# Editing a nanobody against a putative restriction endonuclease domain

The target was a putative restriction endonuclease domain-containing protein from Pirellulaceae.

Target sequence: MNDVIGGRIGDSGAVRESDDTSYRLMTAEEYQVAQGLPPSSELIQGKVVAMNQPSISHGAICLEIAYLLKVHCKKHECGTVFGNDAGILVRRDPDSVRGADVAYCSYQRMPKEKVPDSYDAPAPEVVFEVLSKTDRWSQTHIKIGEYLGIDVLVVCVVDPKQRTVRLFRGDGSDTVLTENDTIELPEIQPTFQAKVSEFFT

Starting nanobody, numbered sequentially along the chain: QVKLEESGGGLVQAGGSLRLSCAASGSISSLEYVGWFRQAPGKEREFVADIIGSDGFKYYADSVKGRFTIYRDNYKNTVYLQMNSLKPEDTAVYYCNAALYGDYDDYWGQGTQVTVSS

The two are predicted to dock like this:
């Protein structure tokens, strides 16, 4: 895909009679219902940006993390676990929507009966981002800052190559956990615990 | 088209201080991400510190926490790394890395040498 999709419908359709030479920036609401989008994308400052499809290993790690979280949250009735690049609105005017690998949102923030069908939803307390081979430090850290800026409490960056998890919190702390360490997330109540090696099984 | 210019490196005795600058120029409005990395001879480039977004979240490598401080001057499009209590192990070429929001390309400076003698 050679063009960033943004604003008007002209990316896949006919040029309009009163041609506007500037592209209108897309809102999160327009993005959610837009047609002709790449199979995997994010909205960045009102423009659609295509994403590479993840590898099998990336998907397997995401699924394992989601499984461990989901087992915990089913047992304790403590929140909603979601993934599948669910859109999280991180900026307005112009709008940005990120696809989360795995996230947890407590029932206090997002009641069980009120899980929205829109991107305009309460921020999750916990986001997991699983690195791919093409991820760059700068772009990963921009995402971390965006999530923390909307009151995500902890961003967990999972590195499959190093087999580590790095926890980023808004107070400037970050903690690196290796395979033999236990991750503890008091942001999930009751506290979620798992050995880091379990994410890579 | 962003250009980064590092300055402020040099030779300093252990326990001393230096302040590195990363000045950005070109067609930019503001820097969303600025990070400092360093590379010692025979070693891989490693993360030192960064400052992220309008909220200014700052993160430091464990080896520099409490000694180094990153901060920015948005009017000058410049990010500083204040390095205090320098150790011989801090000897490296220091590189500035920047990205604009939504930009797929990273920008790197040419590097500035920091040498800490005992």
């Amino acid at each position: 895909m050679n063009d960033v999709i943004g604003g008007r419908i002209g990316d896949s359709g006919a040029v309009r009679e009163s041609d506007d030479t500037s592209y209108r920036l897309m809102t999160a609401e327009e993005y959610q219902v837009a047609q002709g989008l790449p199979p995997s994308s994010e909205l960045i400052q009102g423009k659609v940006v295509a994403m590479n499809q993840p590898s099998i290993s990336h998907g397997a790690i995401c699924l394992e993390i989601a499984y461990l979280l989901k087992v915990h949250c089913k047992k304790h009735e403590c929140g909603t676990v979601f993934g599948n690049d669910a859109g999280i609105l991180v900026r307005r005017d112009p709008d940005s929507v990120r696809g989360a690998d795995v996230a947890y949102c407590s029932y206090q923030r997002m009641p069980k009966e009120k899980v929205p069908d829109s991107y305009d939803a309460p921020a999750p307390e916990v986001v997991f981002e699983v690195l791919s081979k093409t991820d760059r430090w700068s772009q990963t850290h921009i995402k971390i800052g965006e999530y923390l800026g909307i009151d995500v409490l902890v961003v967990c960056v999972v590195d499959p190559k190093q087999r580590t998890v790095r926890l980023f919190r808004g107070d400037g702390s970050d903690t690196v956990l290796t395979e033999n360490d236990t991750i503890e997330l008091p942001e999930i109540q009751p506290t979620f615990q798992a050995k880091v090696s379990e994410f890579f099984t | 088209q962003v250009k980064l210019e590092e300055s402020g490196g040099g030779l300093v005795q252990a326990g001393g201080s230096l302040r590195l600058s990363c000045a950005a120029s070109g067609s930019i409005s503001s820097l969303e991400y600025v990070g400092w990395f360093r590379q010692a001879p025979g070693k891989e480039r490693e993360f030192v510190a960064d400052i992220i977004g309008s909220d200014g979240f700052k993160y430091y490598a464990d080896s520099v926490k409490g000694r180094f401080t990153i901060y920015r001057d948005n009017y000058k499009n410049t990010v500083y790394l204040q390095m205090n209590s320098l150790k011989p192990e801090d000897t490296a070429v220091y590189y500035c890395n920047a990205a604009l929001y939504g930009d797929y390309d990273d920008y790197w400076g040419q590097g500035t040498q920091v040498t800490v003698s005992s």

All structures and binding effects here were computed predictions, and none was measured experimentally.

1. When introduced into this binder, aspartate 50 to asparagine in CDR2 and tyrosine 101 to tryptophan in CDR3 were predicted to impair binding severely. Asp50 had hydrogen-bonded to target Trp137 and His141, and Tyr101 to target Arg91, Ser96 and Glu146. The variant could not be placed reliably, leaving the cause unresolved. The starting nanobody remained the parent sequence.

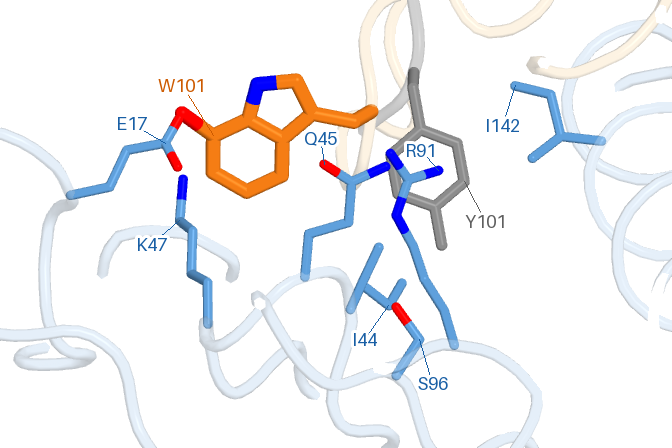
Tyrosine 101 to tryptophan near target Gln45, Arg91 and Ser96, with the old side chain gray, the new orange and target residues blue. Throughout, dashed lines are the polar contacts of just the one model drawn; the text goes by what most predictions agree on, which may be fewer bonds.

2. In the alanine 99 to proline variant, predicted recognition of the target was poorer. This CDR3 alanine had only grazed target Ser138, Gln139 and Ile142. Proline made no lasting contact, and the binder shifted, its Tyr33 leaving target Trp137 and His141. Proline's constrained backbone may have disturbed the loop.

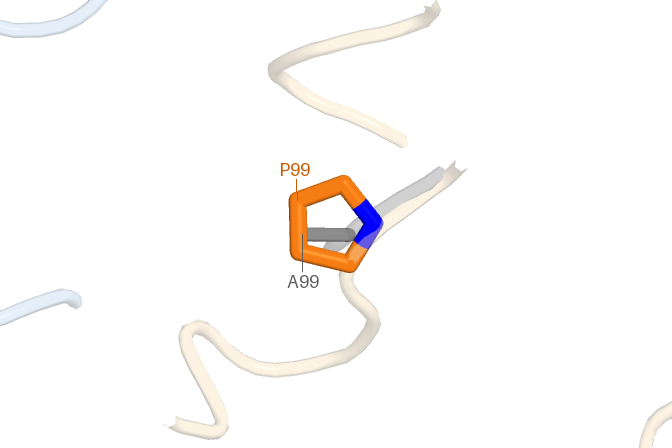
Alanine 99 to proline, with the old binder overlaid on the new pose and no target residue close enough to draw.

3. Incorporating glutamate 32 to aspartate in CDR1 and tyrosine 59 to threonine in CDR2 sharply reduced predicted affinity. The shorter Asp32 lost the salt bridge to target Arg91. Thr59 kept target Phe168 and gained His141, but gave up Gly172, Asp174 and a hydrogen bond to the Arg169 backbone. Either shortening could have been costly.

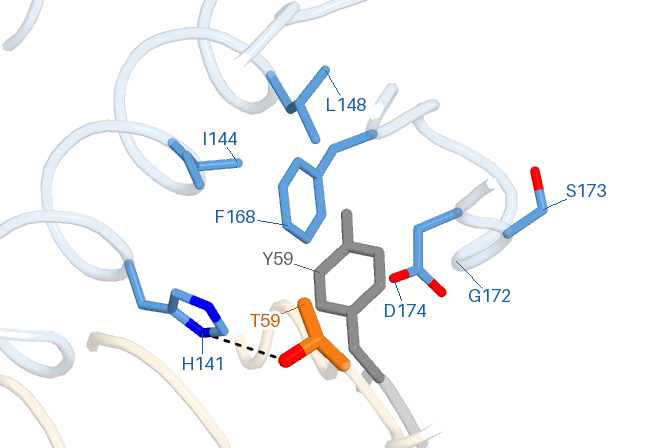
Tyrosine 59 to threonine near target His141, Phe168 and Asp174.

4. Following tyrosine 101 to aspartate and tyrosine 104 to isoleucine, both in CDR3, the target was predicted to be bound better than by the parent sequence. Asp101 traded broad aromatic packing for a salt bridge to target Arg91 and a hydrogen bond to Gln45. Ile104 kept target Val49 and added Val4, nonpolar partners suited to its side chain. Neither edit could be credited alone, and both entered the parent sequence.

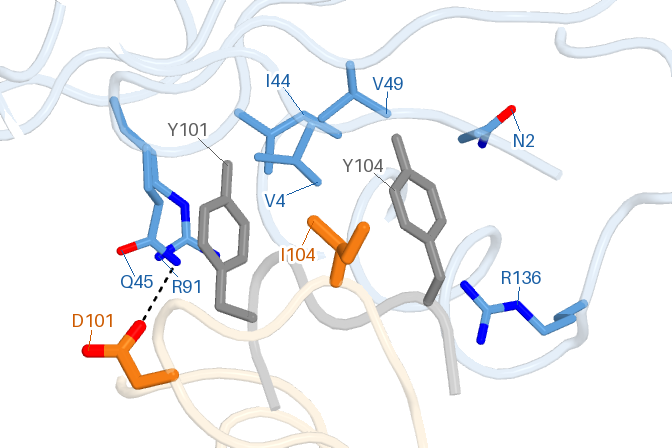
Tyrosine 101 to aspartate and tyrosine 104 to isoleucine near target Val4, Gln45, Val49 and Arg91.

5. When introduced together, aspartate 50 to leucine, isoleucine 52 to lysine, lysine 58 to serine and isoleucine 104 to asparagine greatly impaired predicted binding. No dependable pose emerged. Leucine could not reproduce Asp50's hydrogen bonds, and polar residues replaced the isoleucines that had rested on target His141, Val4 and Val49. Lys58 had scarcely reached the target.

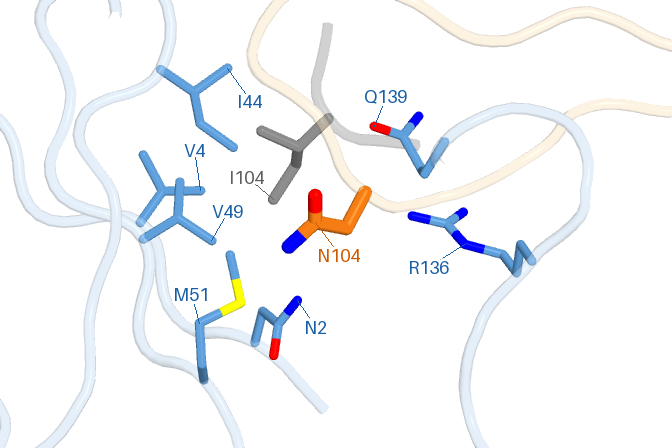
Isoleucine 104 to asparagine, overlaid on the earlier pose, near target Val4, Val49 and Arg136.

6. In the variant with tyrosine 59 to phenylalanine and alanine 99 to aspartate, modelled recognition was poorer. Lacking the hydroxyl, Phe59 lost the bond to target Arg169 and settled against His141, Ile144 and Phe168. Asp99 merely brushed target Ser138, so its charge apparently lacked a partner. The binder shifted, pulling its framework Phe37 and Phe47 off target Trp137.

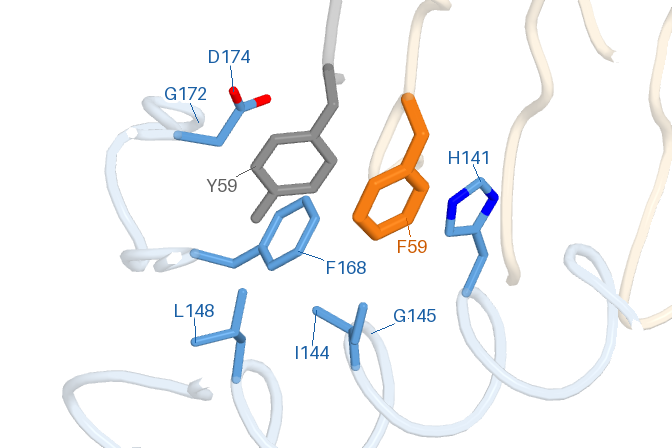
Tyrosine 59 to phenylalanine near target His141, Ile144 and Phe168.

7. Incorporating isoleucine 52 to valine, aspartate 55 to arginine, tyrosine 59 to phenylalanine and aspartate 103 to serine boosted predicted affinity. In a shifted pose, CDR2's Val52 touched target Ile142 as well as His141, and Arg55 hydrogen-bonded to the target Gly149 backbone, which aspartate had only skimmed. Phe59 packed as in design 6, suggesting that Asp99 had been the liability there. Position 103 held no steady contact before or after. All four edits joined the parent sequence, their separate contributions unknown.

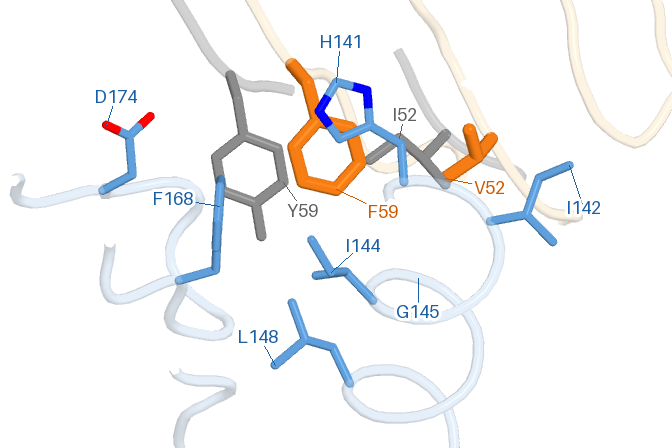
Tyrosine 59 to phenylalanine and isoleucine 52 to valine near target His141, Ile142, Ile144 and Phe168.

8. Following valine 52 to leucine and phenylalanine 59 to tryptophan, the target was predicted to be bound about as well as by the parent sequence. Both larger residues kept their partners, and Trp59 also reached target Asp174, but the binder moved and its Arg55 and Phe57 lost target Gly149. The extra bulk seemed tolerable without benefit, and was not kept.

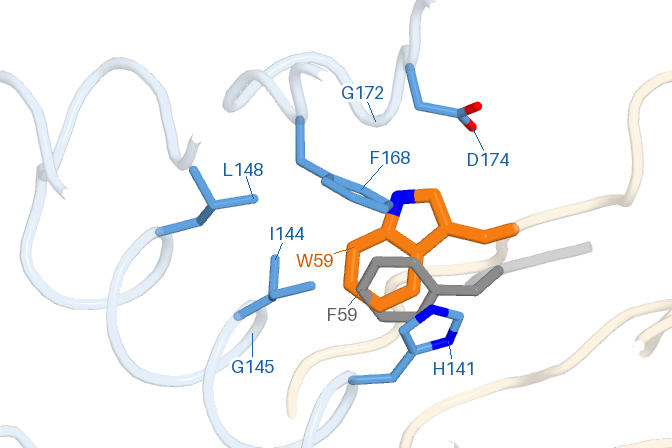
Phenylalanine 59 to tryptophan near target His141, Phe168 and Asp174.

9. When introduced into this binder, tyrosine 33 to leucine in CDR1 improved predicted binding. Leucine touched target Ser138 and Ile142, just as tyrosine had. The new contacts lay elsewhere: binder Glu32 met target Ile142, binder Asp101 met target Ile44, and binder Leu100's backbone bonded to target Gln139. The smaller side chain perhaps let neighboring loops settle closer. This became the parent sequence.

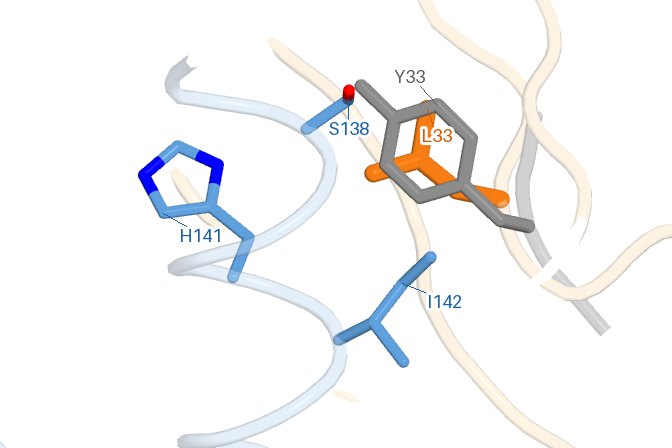
Tyrosine 33 to leucine near target Ser138, His141 and Ile142.

10. In the variant with aspartate 50 to leucine and aspartate 101 to arginine, predicted recognition was far poorer. Leu50 still touched target His141 but could not hydrogen-bond to it. Asp101 had by now paired with target Arg98, whereas Arg101 lost that salt bridge and hardly touched target Arg91. A positive charge probably suited this arginine-bearing patch badly.

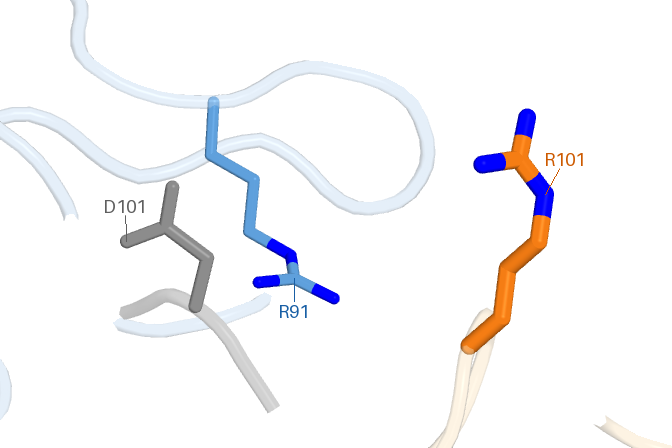
Aspartate 101 to arginine near target Arg91, with the old binder overlaid on the new pose.

11. Incorporating alanine 99 to asparagine and isoleucine 104 to arginine left predicted affinity essentially unaltered. Asn99 packed against target Ile142. Arg104 kept its backbone bond to target Arg136 and bonded to the Thr134 backbone, but brought like charges together, while binder Glu32 lost its salt bridge. Gains and losses may have cancelled, and the parent sequence stood.

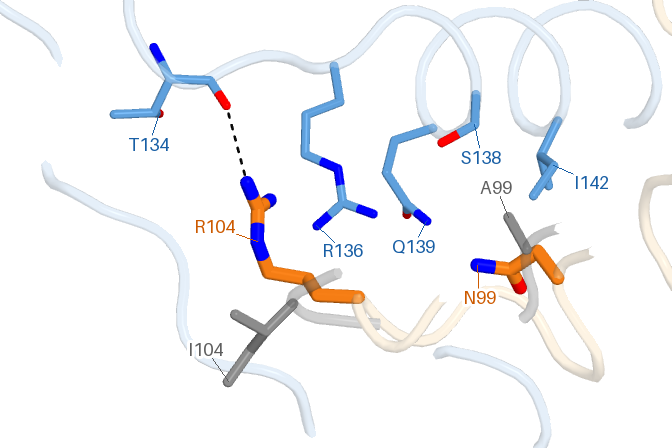
Isoleucine 104 to arginine and alanine 99 to asparagine near target Thr134, Arg136 and Ile142.

12. Following glutamate 32 to tryptophan, aspartate 50 to serine, asparagine 97 to proline and serine 103 to glutamate, the target was predicted to be bound far worse than by the parent sequence. Trp32 lay against target Arg91 but could form no salt bridge. Ser50 still hydrogen-bonded to target His141, without the packing. Glu103 lost the backbone bond to target Arg136, and position 97 remained marginal. With the pose also shifting, no single cause stood out.

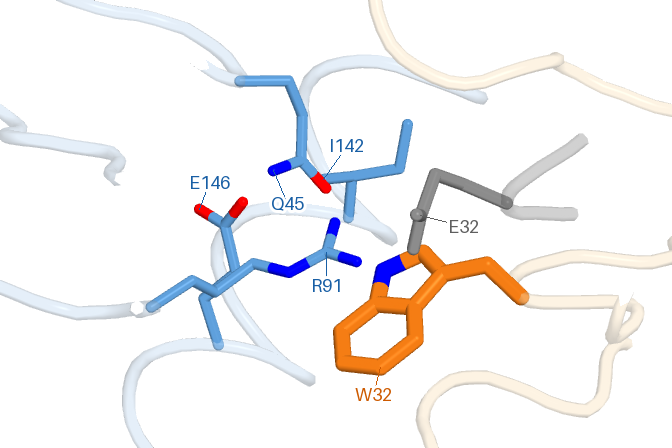
Glutamate 32 to tryptophan near target Gln45, Arg91, Ile142 and Glu146.

13. When introduced together, glutamate 32 to proline, phenylalanine 59 to tyrosine, leucine 100 to isoleucine and aspartate 101 to arginine badly impaired predicted binding. Tyr59 kept phenylalanine's partners, but Ile100 lost the backbone bond to target Gln139. Pro32 and Arg101 abandoned the salt bridges to target Arg91 and Arg98, and Arg101 approached the like-charged target Lys47. Losing both acids was a plausible cause.

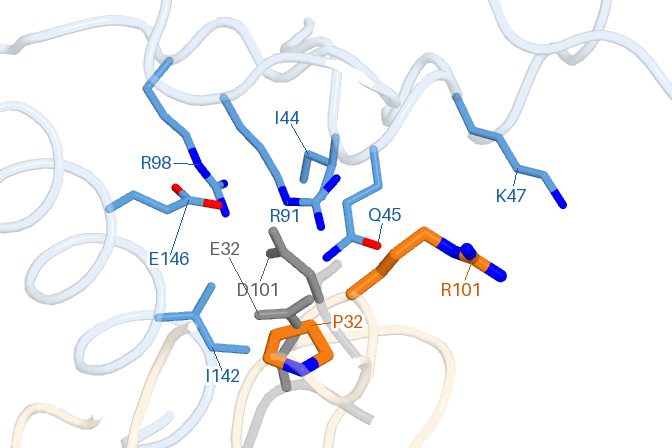
Aspartate 101 to arginine and glutamate 32 to proline near target Lys47, Arg91 and Arg98.

14. In the glycine 102 to arginine variant, computed recognition was poorer. The CDR3 glycine's backbone had bonded to target Gln139. Arginine instead lay against target Lys47, and that bond disappeared, as did binder Leu100's. The loop may have needed glycine's small size or flexibility here.

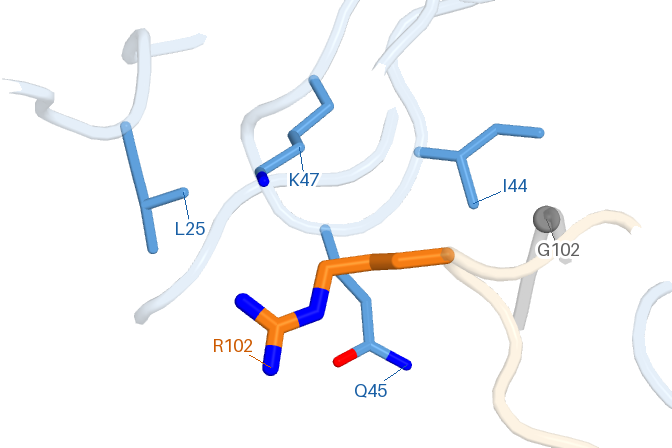
Glycine 102 to arginine near target Gln45 and Lys47, with the old binder overlaid on the new pose.

15. Incorporating leucine 33 to tyrosine, arginine 55 to aspartate, isoleucine 104 to tyrosine and aspartate 106 to glutamate reduced predicted affinity. Asp55 lost the hydrogen bond to target Gly149, while Tyr104 added packing on target Arg136. Tyr33 kept leucine's partners, and Glu106 preserved the links to target Arg136 and Ser138. Design 9 suggested that restoring Tyr33 explained some of the decline.

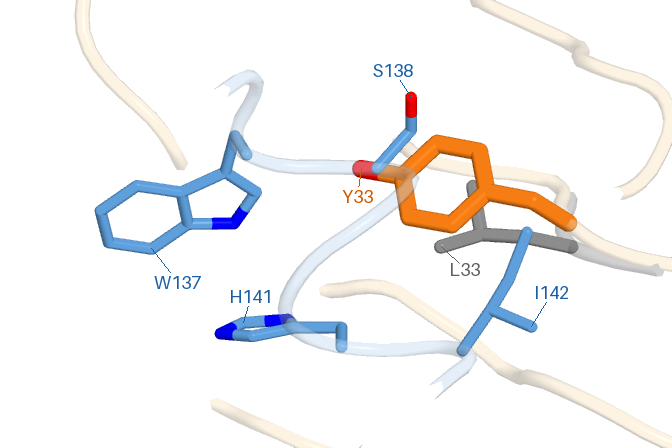
Leucine 33 to tyrosine near target Trp137, Ser138, His141 and Ile142.

16. Following aspartate 50 to glycine and aspartate 101 to leucine, the target was predicted to be bound much worse than by the parent sequence. Gly50 lost target His141, as did binder Phe47 and Val52. Leu101 touched target Gln45 but offered Arg98 no countercharge. Both edits removed a polar anchor, and either might have been responsible.

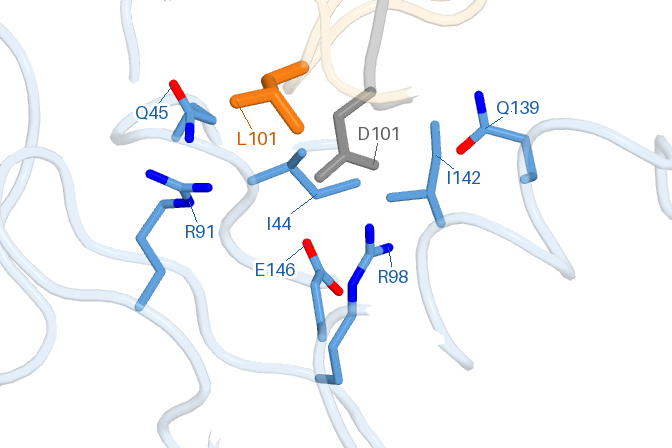
Aspartate 101 to leucine near target Gln45, Arg91 and Arg98.

17. When introduced into this binder, leucine 33 to isoleucine and phenylalanine 59 to isoleucine greatly impaired predicted binding. Ile33 kept its partners and added target His141, while Ile59 lost target Ile144. Binder Asp106 also lost its hydrogen bond to target Ser138. A branched side chain may have filled the ring's place poorly, though these modest changes hardly explained so large a drop.

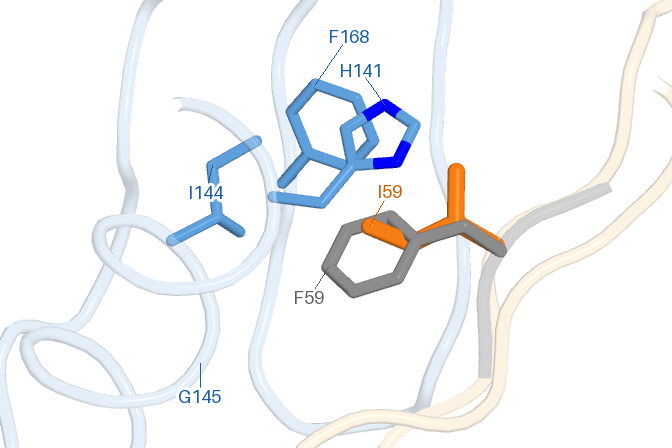
Phenylalanine 59 to isoleucine near target His141, Ile144 and Phe168.

Design 9 was the best overall, predicted to bind far better than the start, with a confidently modelled interface. It carried Leu33, Val52, Arg55, Phe59, Asp101, Ser103 and Ile104.

Final sequence: QVKLEESGGGLVQAGGSLRLSCAASGSISSLELVGWFRQAPGKEREFVADIVGSRGFKFYADSVKGRFTIYRDNYKNTVYLQMNSLKPEDTAVYYCNAALDGSIDDYWGQGTQVTVSS

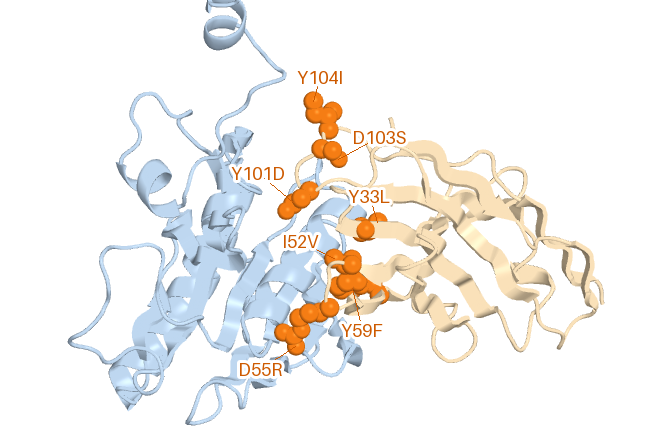
The final complex, with the target pale blue, the binder pale orange and side chains differing from the start as orange spheres.

The predictions favored a binder that covered the target's helix from Ser138 to Gly149 with nonpolar side chains: leucine over tyrosine at 33, an aliphatic residue at 52, and aromatic rings at 57 and 59. Arg55 added a hydrogen bond at the helix's end.

Around that core they favored acids: binder Glu32, Asp50, Asp101 and Asp106 facing target Arg91, His141, Arg98 and Arg136, respectively. CDR3's backbone gripped target Arg136 and Gln139, with glycine preferred at 102.

The predictions argued against proline at 99 and arginine at 102. Replacing Glu32 or Asp50, putting arginine or leucine at 101, or removing the ring at 59 always accompanied large predicted losses, although each was tested only alongside other edits.